# Designing a minibinder for methylated-DNA--protein-cysteine methyltransferase

The target is methylated-DNA--protein-cysteine methyltransferase from Francisellaceae.

Target sequence: MLKETHQIYLAAINKGNYNTVFYTEEINTPIGNLIAIADDNYLYACFFISDSNIYAIEKLLKIYNAKISFKTNDITNQTRNQLDEYFNKELKTFSIPLQLTGTDFQKQVWHELIKIPYGETISYLEEATNIGKPSAFRAVANANGKNVLPIIIPCHRVINSNGKLGGYTGGLDKKEFLLNLECSNLIHKN

Starting minibinder: MTRFERIKDDVVDIMRNRAAKMSTSDNPEFSKELWSRWEKIKDAKSLEELKKGTRDMVEFIRENS

A model of the two together, with the target as the first chain:
């Protein structure tokens, strides 16, 4: 159940006129609470909610002319189950149907992230090179930071060429945790 | 603190942060209206008043930004 404060805010951004309903689920993880946002068919967002980033949900509702429901659905349940398996080192590849929301460039970056194997990392430069725009590594880093599906779209697997972590939305402690989790489970990869 | 007061403190903080981000010297009438609505949220005496004040401020932002 979402924190009551967040429920009040999300109810305030709902409108009476809407095209679709977004179902929601709060997902507790060892590194924080995520909010999953889905319609009947796709997961649209699943990110670490805070007082400073709750406004991102308002933007999503506007784009899709959507209403928030405080009920879960099959997609949000599937998301919680796979995240539970991931943090228990039982799942390496997510199979949740995703609807990406963003510019063509952002979607290109996020699709490239999905290709990075569990337990591996690439550099920001390598990511930019893989999408055919090696001079755009700052723009790639910015697009990584706008990922509203962290973990599932593995932006934590991109680091600086020198081995330093770079940035992570929600804090570098989360990024380090995720990388250590995947590293500690490498034998299952083989 | 009561359950209501804990909830109100958090909502007041969320909406203060929103008002602060949107307030600029370039549009003082918008900023004045924004903070006036935040004050109504801060002054809420019930959960119903808190919810209404929050909706009113969000709607104002939506219609004027």
């Amino acid at each position: 159940m979402l924190k009551e404060t967040h429920q009040i805010y999300l109810a305030a951004i709902n409108k009476g006129n809407y095209n679709t309903v977004f179902y929601t689920e709060e997902i507790n993880t060892p590194i924080g609470n995520l909010i999953a946002i889905a319609d009947d068919n796709y997961l649209y967002a699943c990110f670490f909610i805070s007082d400073s980033n709750i406004y991102a949900i308002e933007k999503l509702l506007k784009i899709y002319n959507a209403k928030i429901s405080f009920k879960t659905n099959d997609i949000t349940n599937q998301t919680r189950n796979q995240l539970d398996e991931y943090f228990n080192k039982e799942l390496k590849t997510f199979s949740i149907p995703l609807q990406l929301t963003g510019t063509d460039f952002q979607k290109q970056v996020w699709h490239e992230l999905i290709k990075i194997p569990y337990g591996e990392t690439i550099s920001y430069l390598e990511e930019a090179t893989n999408i055919g725009k090696p001079s755009a590594f700052r723009a790639v880093a910015n697009a990584n930071g706008k990922n509203v599906l962290p973990i599932i779209i593995p932006c934590h697997r991109v680091i600086n060429s020198n081995g330093k972590l770079g940035g992570y939305t929600g804090g570098l402690d989360k990024k380090e945790f995720l990388l250590n989790l995947e590293c500690s489970n490498l034998i299952h990869k083989n | 603190m009561t359950r209501f007061e804990r909830i109100k403190d958090d909502v007041v903080d969320i909406m203060r942060n929103r008002a602060a981000k949107m307030s600029t010297s370039d549009n003082p009438e918008f900023s004045k209206e924004l903070w006036s609505r935040w004050e109504k949220i801060k002054d809420a005496k019930s959960l119903e008043e808190l919810k209404k004040g929050t909706r009113d401020m969000v709607e104002f932002i939506r219609e004027n930004s």

Every structure and outcome here is a computed prediction, and none rests on a binding measurement.

## R55->F

What happens when R55, in the binder's third helix, trades its positive charge for an aromatic ring?

Prediction: The mutant is expected to be a weaker binder than the starting design. Neither sequence settles into a reliable position on the target, so there are no contacts to explain the difference. The starting sequence remains the working design.

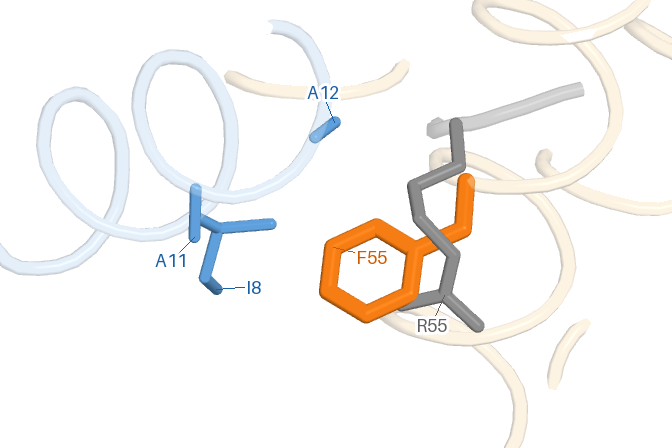
R55->F near target I8, A11 and A12, with the old side chain in gray, the new one in orange and the target's residues in blue. Here and below, any dashes link polar atoms that lie close in one sampled model; some don't hold up in repeat predictions, and the text doesn't count them.

## I14->Q

How does the binder respond to a polar glutamine in place of I14, in its first helix?

Prediction: The modelled interaction gets weaker. Placement on the target is uncertain both before and after. Losing a hydrophobic side chain may be the cost, but no dependable contact supports that reading. I14 stays.

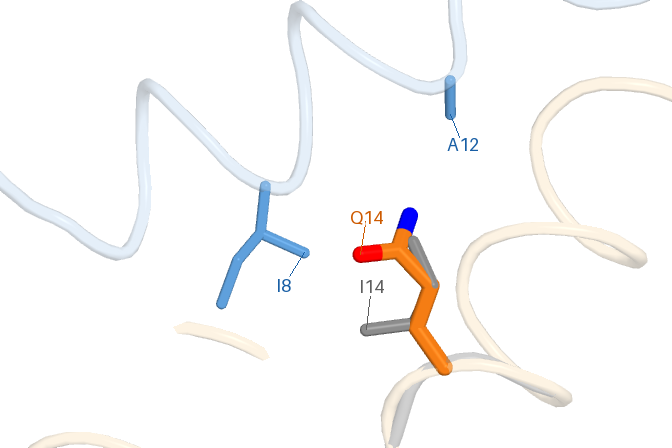
I14->Q near target I8 and A12, with the old binder laid onto the new pose.

## I14->F

What does phenylalanine do at the same binder position?

Prediction: This substitution is expected to enhance affinity. With isoleucine the binder has no well-defined placement, and with phenylalanine it gains one. F14 nestles among target T5, H6, Y9, D51, I54 and Y55, and also makes a hydrogen bond with Y55 that involves the backbone.

Those residues come from two separate helical stretches of the target. A broad, nonpolar ring probably bridges them better than the smaller isoleucine can, with the tyrosines and I54 offering suitable surfaces to lie against. This mutant becomes the working design.

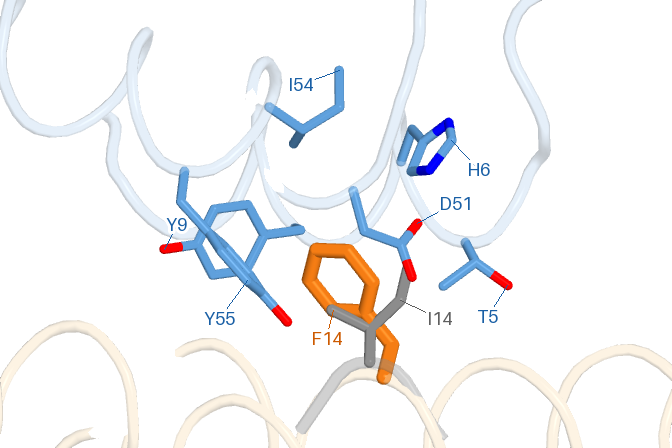
I14->F among target T5, H6, Y9, D51, I54 and Y55.

## F14->H + R62->M + E63->Y

What follows from putting histidine at binder position 14 while removing two charges from the third helix?

Prediction: The mutant underperforms in silico by a wide margin. In the working design, F14 fills its site, R62 hydrogen-bonds to the backbone of target I13, and E63 forms a salt bridge with target K15. The mutant has no trustworthy binding position. Each substitution alters a contacting residue, so this comparison cannot divide the blame, and none is kept.

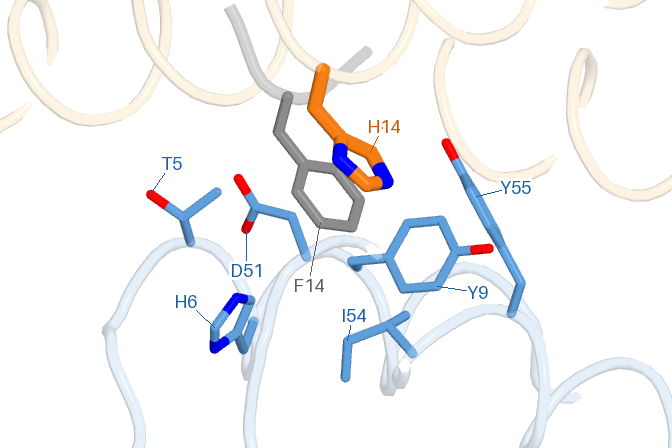
The F14->H substitution from this mutant, beside target T5, H6, Y9, D51, I54 and Y55.

## V11->P

What is the effect of proline at V11, within the binder's first helix?

Prediction: Proline is predicted to diminish binding sharply. V11 rests against target T5, and once it is replaced the binder can no longer be placed with confidence. Proline lacks the backbone NH that a helix uses for hydrogen bonding, so it may distort the helix just one turn from F14. The working design keeps valine.

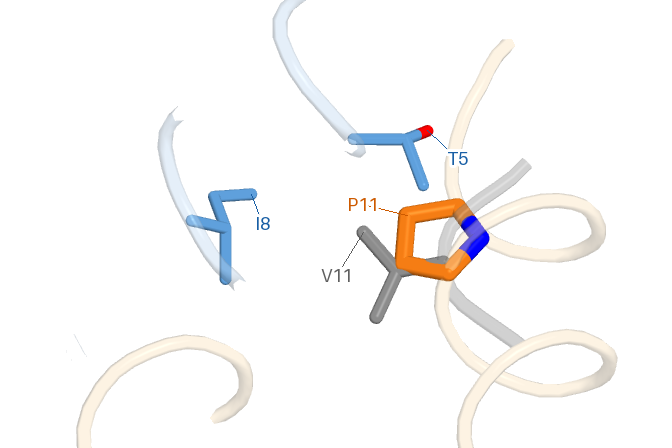
V11->P next to target T5 and I8.

## R62->E

Does it matter if the charge on binder R62 is reversed?

Prediction: Expected affinity is essentially unchanged. The arginine's hydrogen bond to the backbone of target I13 disappears, and the glutamate only grazes I13 and N14. Elsewhere, binder D10 settles against target T5. The hydrogen bond seems dispensable, or perhaps the new packing offsets its loss. With no clear gain, R62 stays.

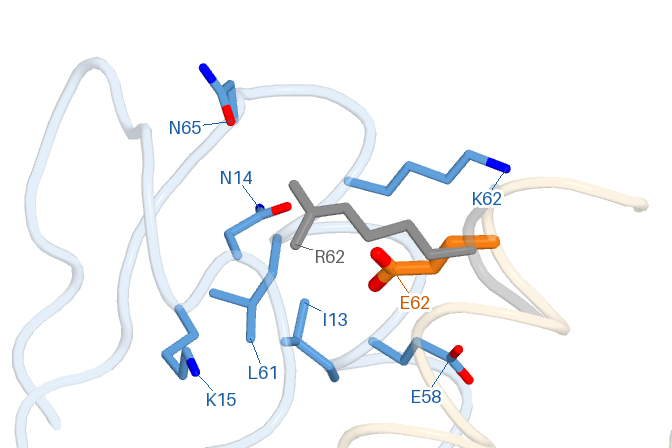
R62->E with nearby target residues, including I13, N14, K15, E58 and K62.

## D10->Y

How does tyrosine compare with the aspartate at position 10 of the binder's first helix?

Prediction: The modelled interaction gets much weaker. D10 makes only glancing contact with target T5, yet with tyrosine the complex loses its defined arrangement. So slight a contact does not explain the loss. The ring may crowd the edge of the interface, or the negative charge may matter. The substitution is dropped.

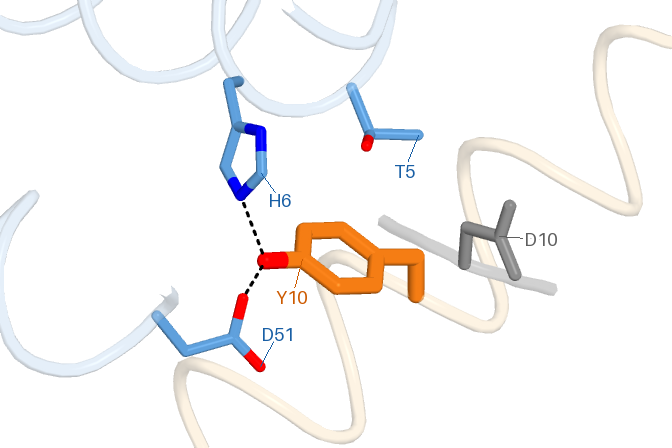
D10->Y near target T5, H6 and D51.

## S65->N

What changes when the binder's last residue, S65, becomes asparagine?

Prediction: The mutant performs about the same in silico. S65, in the tail beyond the third helix, has a backbone-mediated hydrogen bond with target K62, whereas asparagine just brushes that lysine. Binder D10 again moves into closer contact with target T5. Chain ends are often mobile, which could make a bond here worth little. The working design is unchanged.

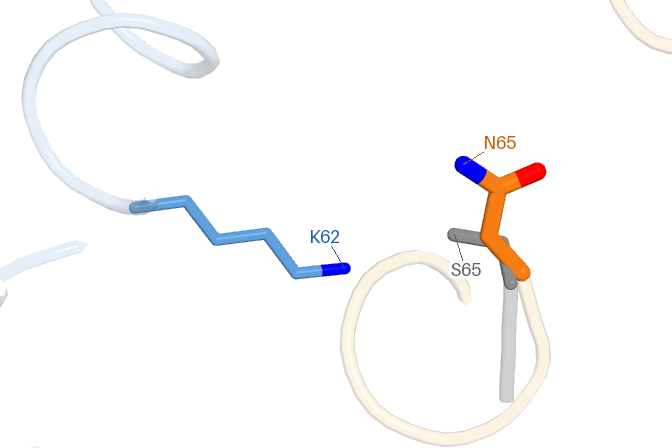
S65->N beside target K62.

## R3->E + V58->F + R62->I

What comes of a charge reversal in the binder's first helix, together with two hydrophobic replacements in its third?

Prediction: The combination is expected to reduce affinity. Beforehand, R3 pairs with target E4 in a salt bridge, V58 sits against target Y9, A12 and I13, and R62 bonds to the I13 backbone. Afterwards, the binding position is uncertain. Glutamate at position 3 could repel E4, and phenylalanine could overfill the valine's space, but neither effect is isolated. All three substitutions are set aside.

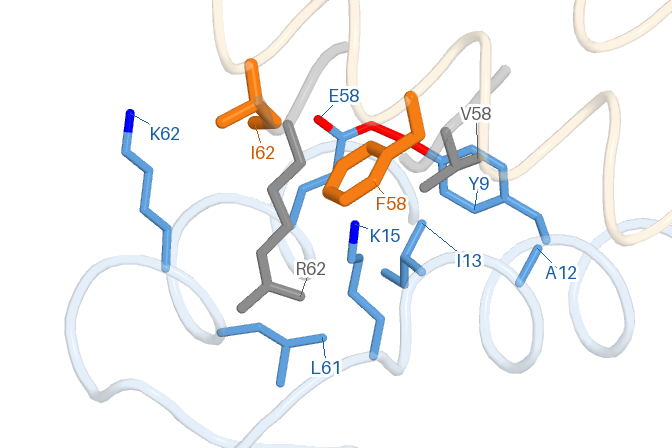
V58->F + R62->I with surrounding target residues, including Y9, A12, I13 and K15.

## F14->H

What does histidine at binder position 14 do on its own?

Prediction: This mutant is expected to be a far weaker binder. The phenylalanine's contacts with target T5, H6, Y9, D51, I54 and Y55 give way to an unresolved placement. Histidine is aromatic too, but smaller and more polar, so a flat ring is apparently not enough. This substitution alone could account for the large loss in the earlier triple mutant that contained it. F14 is retained.

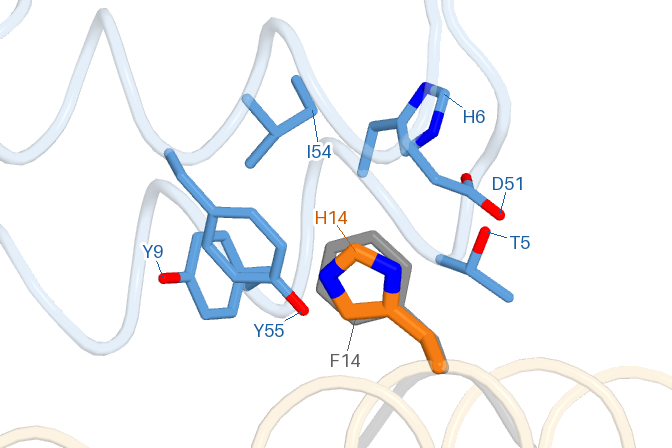
F14->H among target T5, H6, Y9, D51, I54 and Y55.

## F14->N

How does the small amide of asparagine fare in place of binder F14?

Prediction: Binding is predicted to diminish greatly. The packing around target Y9, I54 and Y55 can no longer be established, because the binder has no dependable placement. Glutamine ranks below isoleucine here, and isoleucine, histidine and asparagine all rank below phenylalanine. Together, these results suggest that the site rewards both size and hydrophobicity. The working design keeps F14.

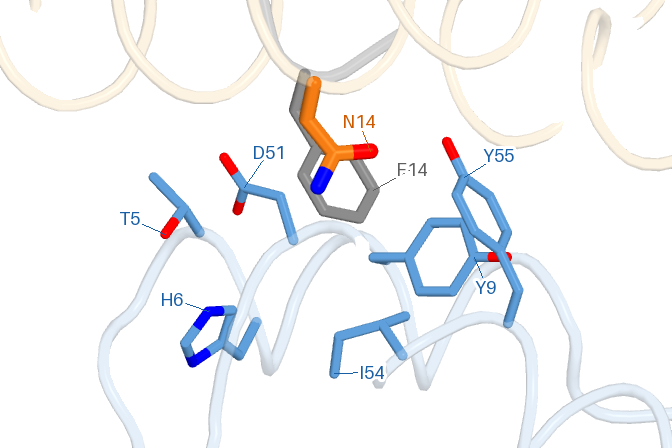
F14->N in the site formed by target T5, H6, Y9, D51, I54 and Y55.

## M15->Y

What happens when the neighboring binder residue, M15, becomes tyrosine?

Prediction: The mutant underperforms the working design in silico. M15 lies against target Y9, while the tyrosine version has no clear docking position. Methionine can bend to fit around an aromatic ring, and a rigid tyrosine may be harder to accommodate. M15 stays.

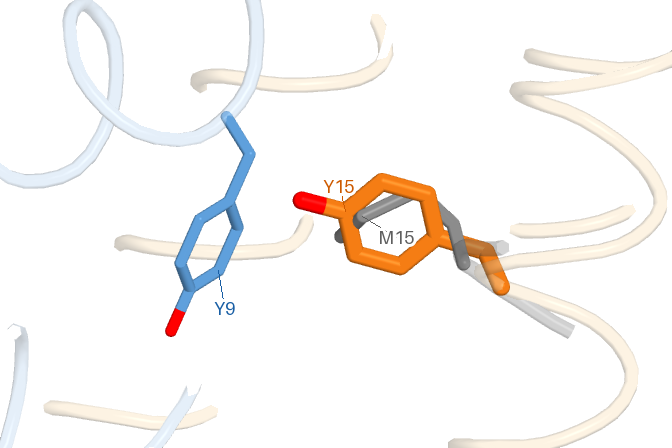
M15->Y beside target Y9.

## T54->W

What does tryptophan do in place of T54, in the binder's third helix?

Prediction: It is expected to reduce affinity substantially. The compact threonine touches target I8, and with tryptophan the binder loses its settled position. A plausible reading is that the binder's helix lies too close to the target here to admit a double ring. The substitution is not carried forward.

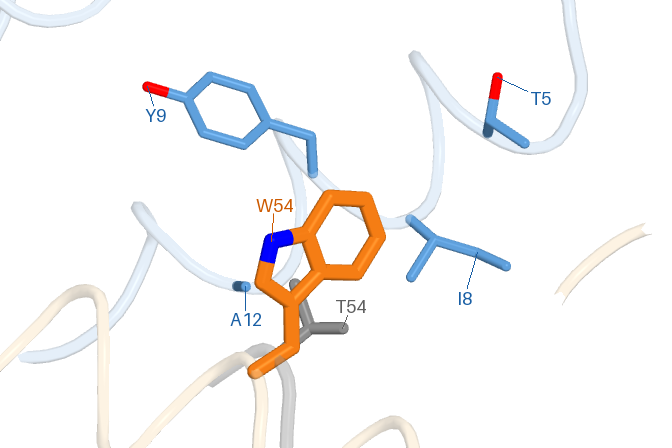
T54->W facing target T5, I8, Y9 and A12.

## T54->W + V58->A + E63->Q

How does that tryptophan behave alongside a smaller residue at binder position 58 and a neutral one at 63?

Prediction: The modelled interaction is far weaker than the working design's. The original residues all touch the target: T54 at I8, V58 at Y9, A12 and I13, and E63 through its salt bridge with K15. The mutant cannot be placed reliably. Any room freed by alanine does not rescue the tryptophan, and since T54->W is very costly alone, we learn little about the other two substitutions. None is adopted.

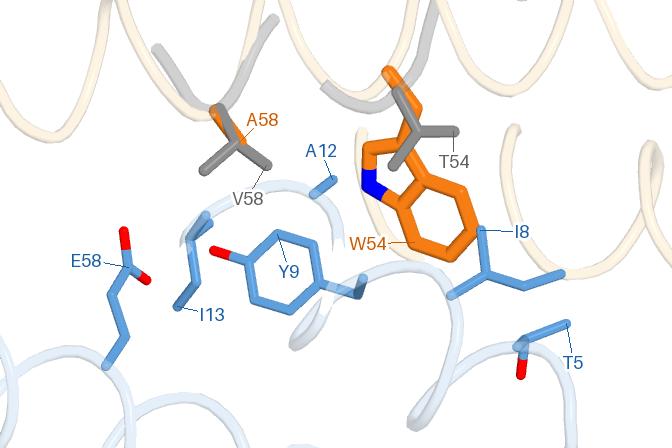
T54->W + V58->A opposite target residues including I8, Y9, A12 and I13.

## K51->I

What is the result of exchanging K51, in the binder's third helix, for isoleucine?

Prediction: A weaker binder is expected. K51 leans on target I8, and the isoleucine mutant has no convincing placement, even though two isoleucines might seem natural partners. Lysine's long, flexible chain may reach I8 while leaving its charged tip in water, a job that a short, branched side chain could do less well. K51 remains.

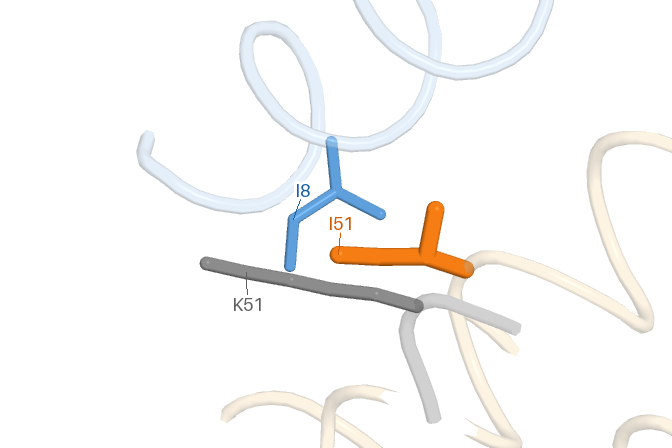
K51->I next to target I8.

## V11->T

How does the binder respond when V11 becomes threonine, which has a similar shape but carries a hydroxyl?

Prediction: The substitution is predicted to boost binding. Valine simply packs against target T5, whereas threonine hydrogen-bonds with it, through backbone as well as side-chain atoms. Binder R6 also gains a salt bridge with target E4. Threonine probably preserves the valine's fit while giving T5 a polar partner, without the helix disruption expected of proline. The working design now carries T11 and F14.

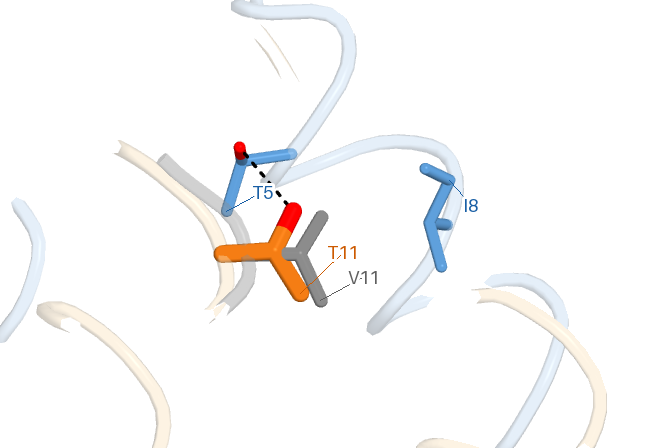
V11->T beside target T5 and I8.

## I7->V + D10->E + E59->K

What do two conservative substitutions in the binder's first helix do when joined by a charge reversal in its third?

Prediction: The mutant is expected to be a much stronger binder. V7 packs against target E4, as I7 does before it. E10 lightly touches target K3 in addition to T5. E59 only skims target K15, and its lysine replacement has no persistent partner on the target. Meanwhile, binder R6 loses its salt bridge with E4, and binder R18 loses a hydrogen bond to target Y9.

These contacts do not explain so large a gain. Subtle changes in fit or charge balance may contribute, but no single substitution can take the credit. All three enter the working design.

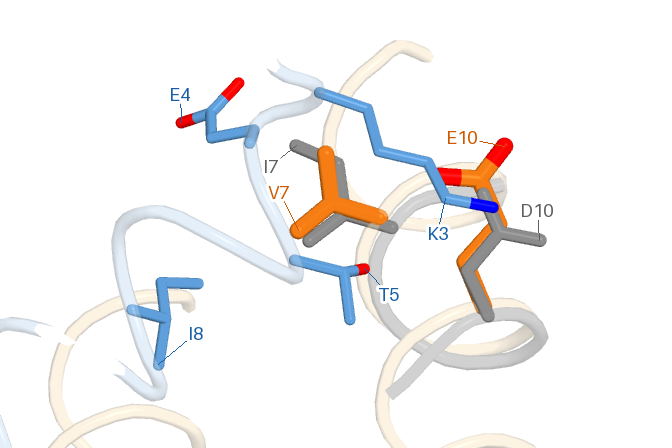
I7->V + D10->E near target K3, E4, T5 and I8.

## The final design

The best design overall carries I7->V + D10->E + V11->T + I14->F + E59->K. It is expected to be a far stronger binder than the starting sequence, and its interface is predicted with confidence.

Final minibinder: MTRFERVKDETVDFMRNRAAKMSTSDNPEFSKELWSRWEKIKDAKSLEELKKGTRDMVKFIRENS

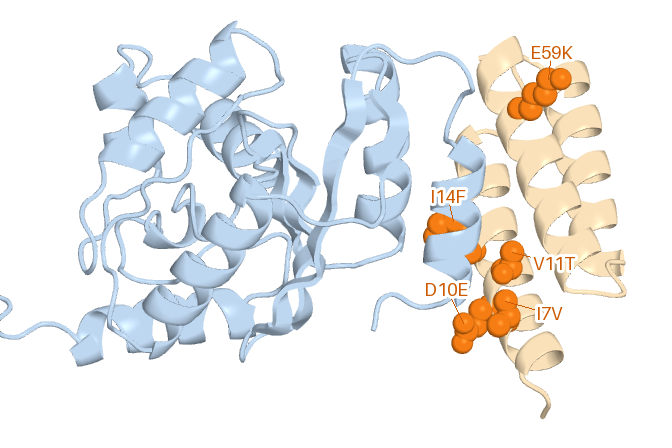
The whole final complex, with the target in pale blue, the binder in pale orange and the side chains that differ from the start as orange spheres.

## What this target wants from a binder

Above all, the predictions favor a large, nonpolar aromatic side chain at binder position 14, where phenylalanine meets target T5, H6, Y9, D51, I54 and Y55. Along the same helix, they favor a small hydroxyl-bearing residue at 11 to bond with target T5, and flexible methionine at 15 against target Y9. In the final model, binder R3 and R18 form salt bridges with target E4 and E58, with R18 also packing and hydrogen bonding at Y55. Binder V7 rests against E4. The individual worth of those three residues is untested.

The binder's third helix covers the target's I8, Y9, A12 and I13. Here the modelled interface uses compact T54 against I8 and V58 against the other three, with the long chains of K51 and R55 lying on I8 and A12. Binder R62 ends up against target K15, although positions 62 and 65 each tolerate a replacement with little predicted effect.

The predictions argue against smaller or more polar residues at binder position 14, proline at 11, and a branched isoleucine at 51. They also disfavor tyrosine at 10 or 15 and tryptophan at 54. Of the positions tried, only 14 shows a predicted benefit from aromatic bulk.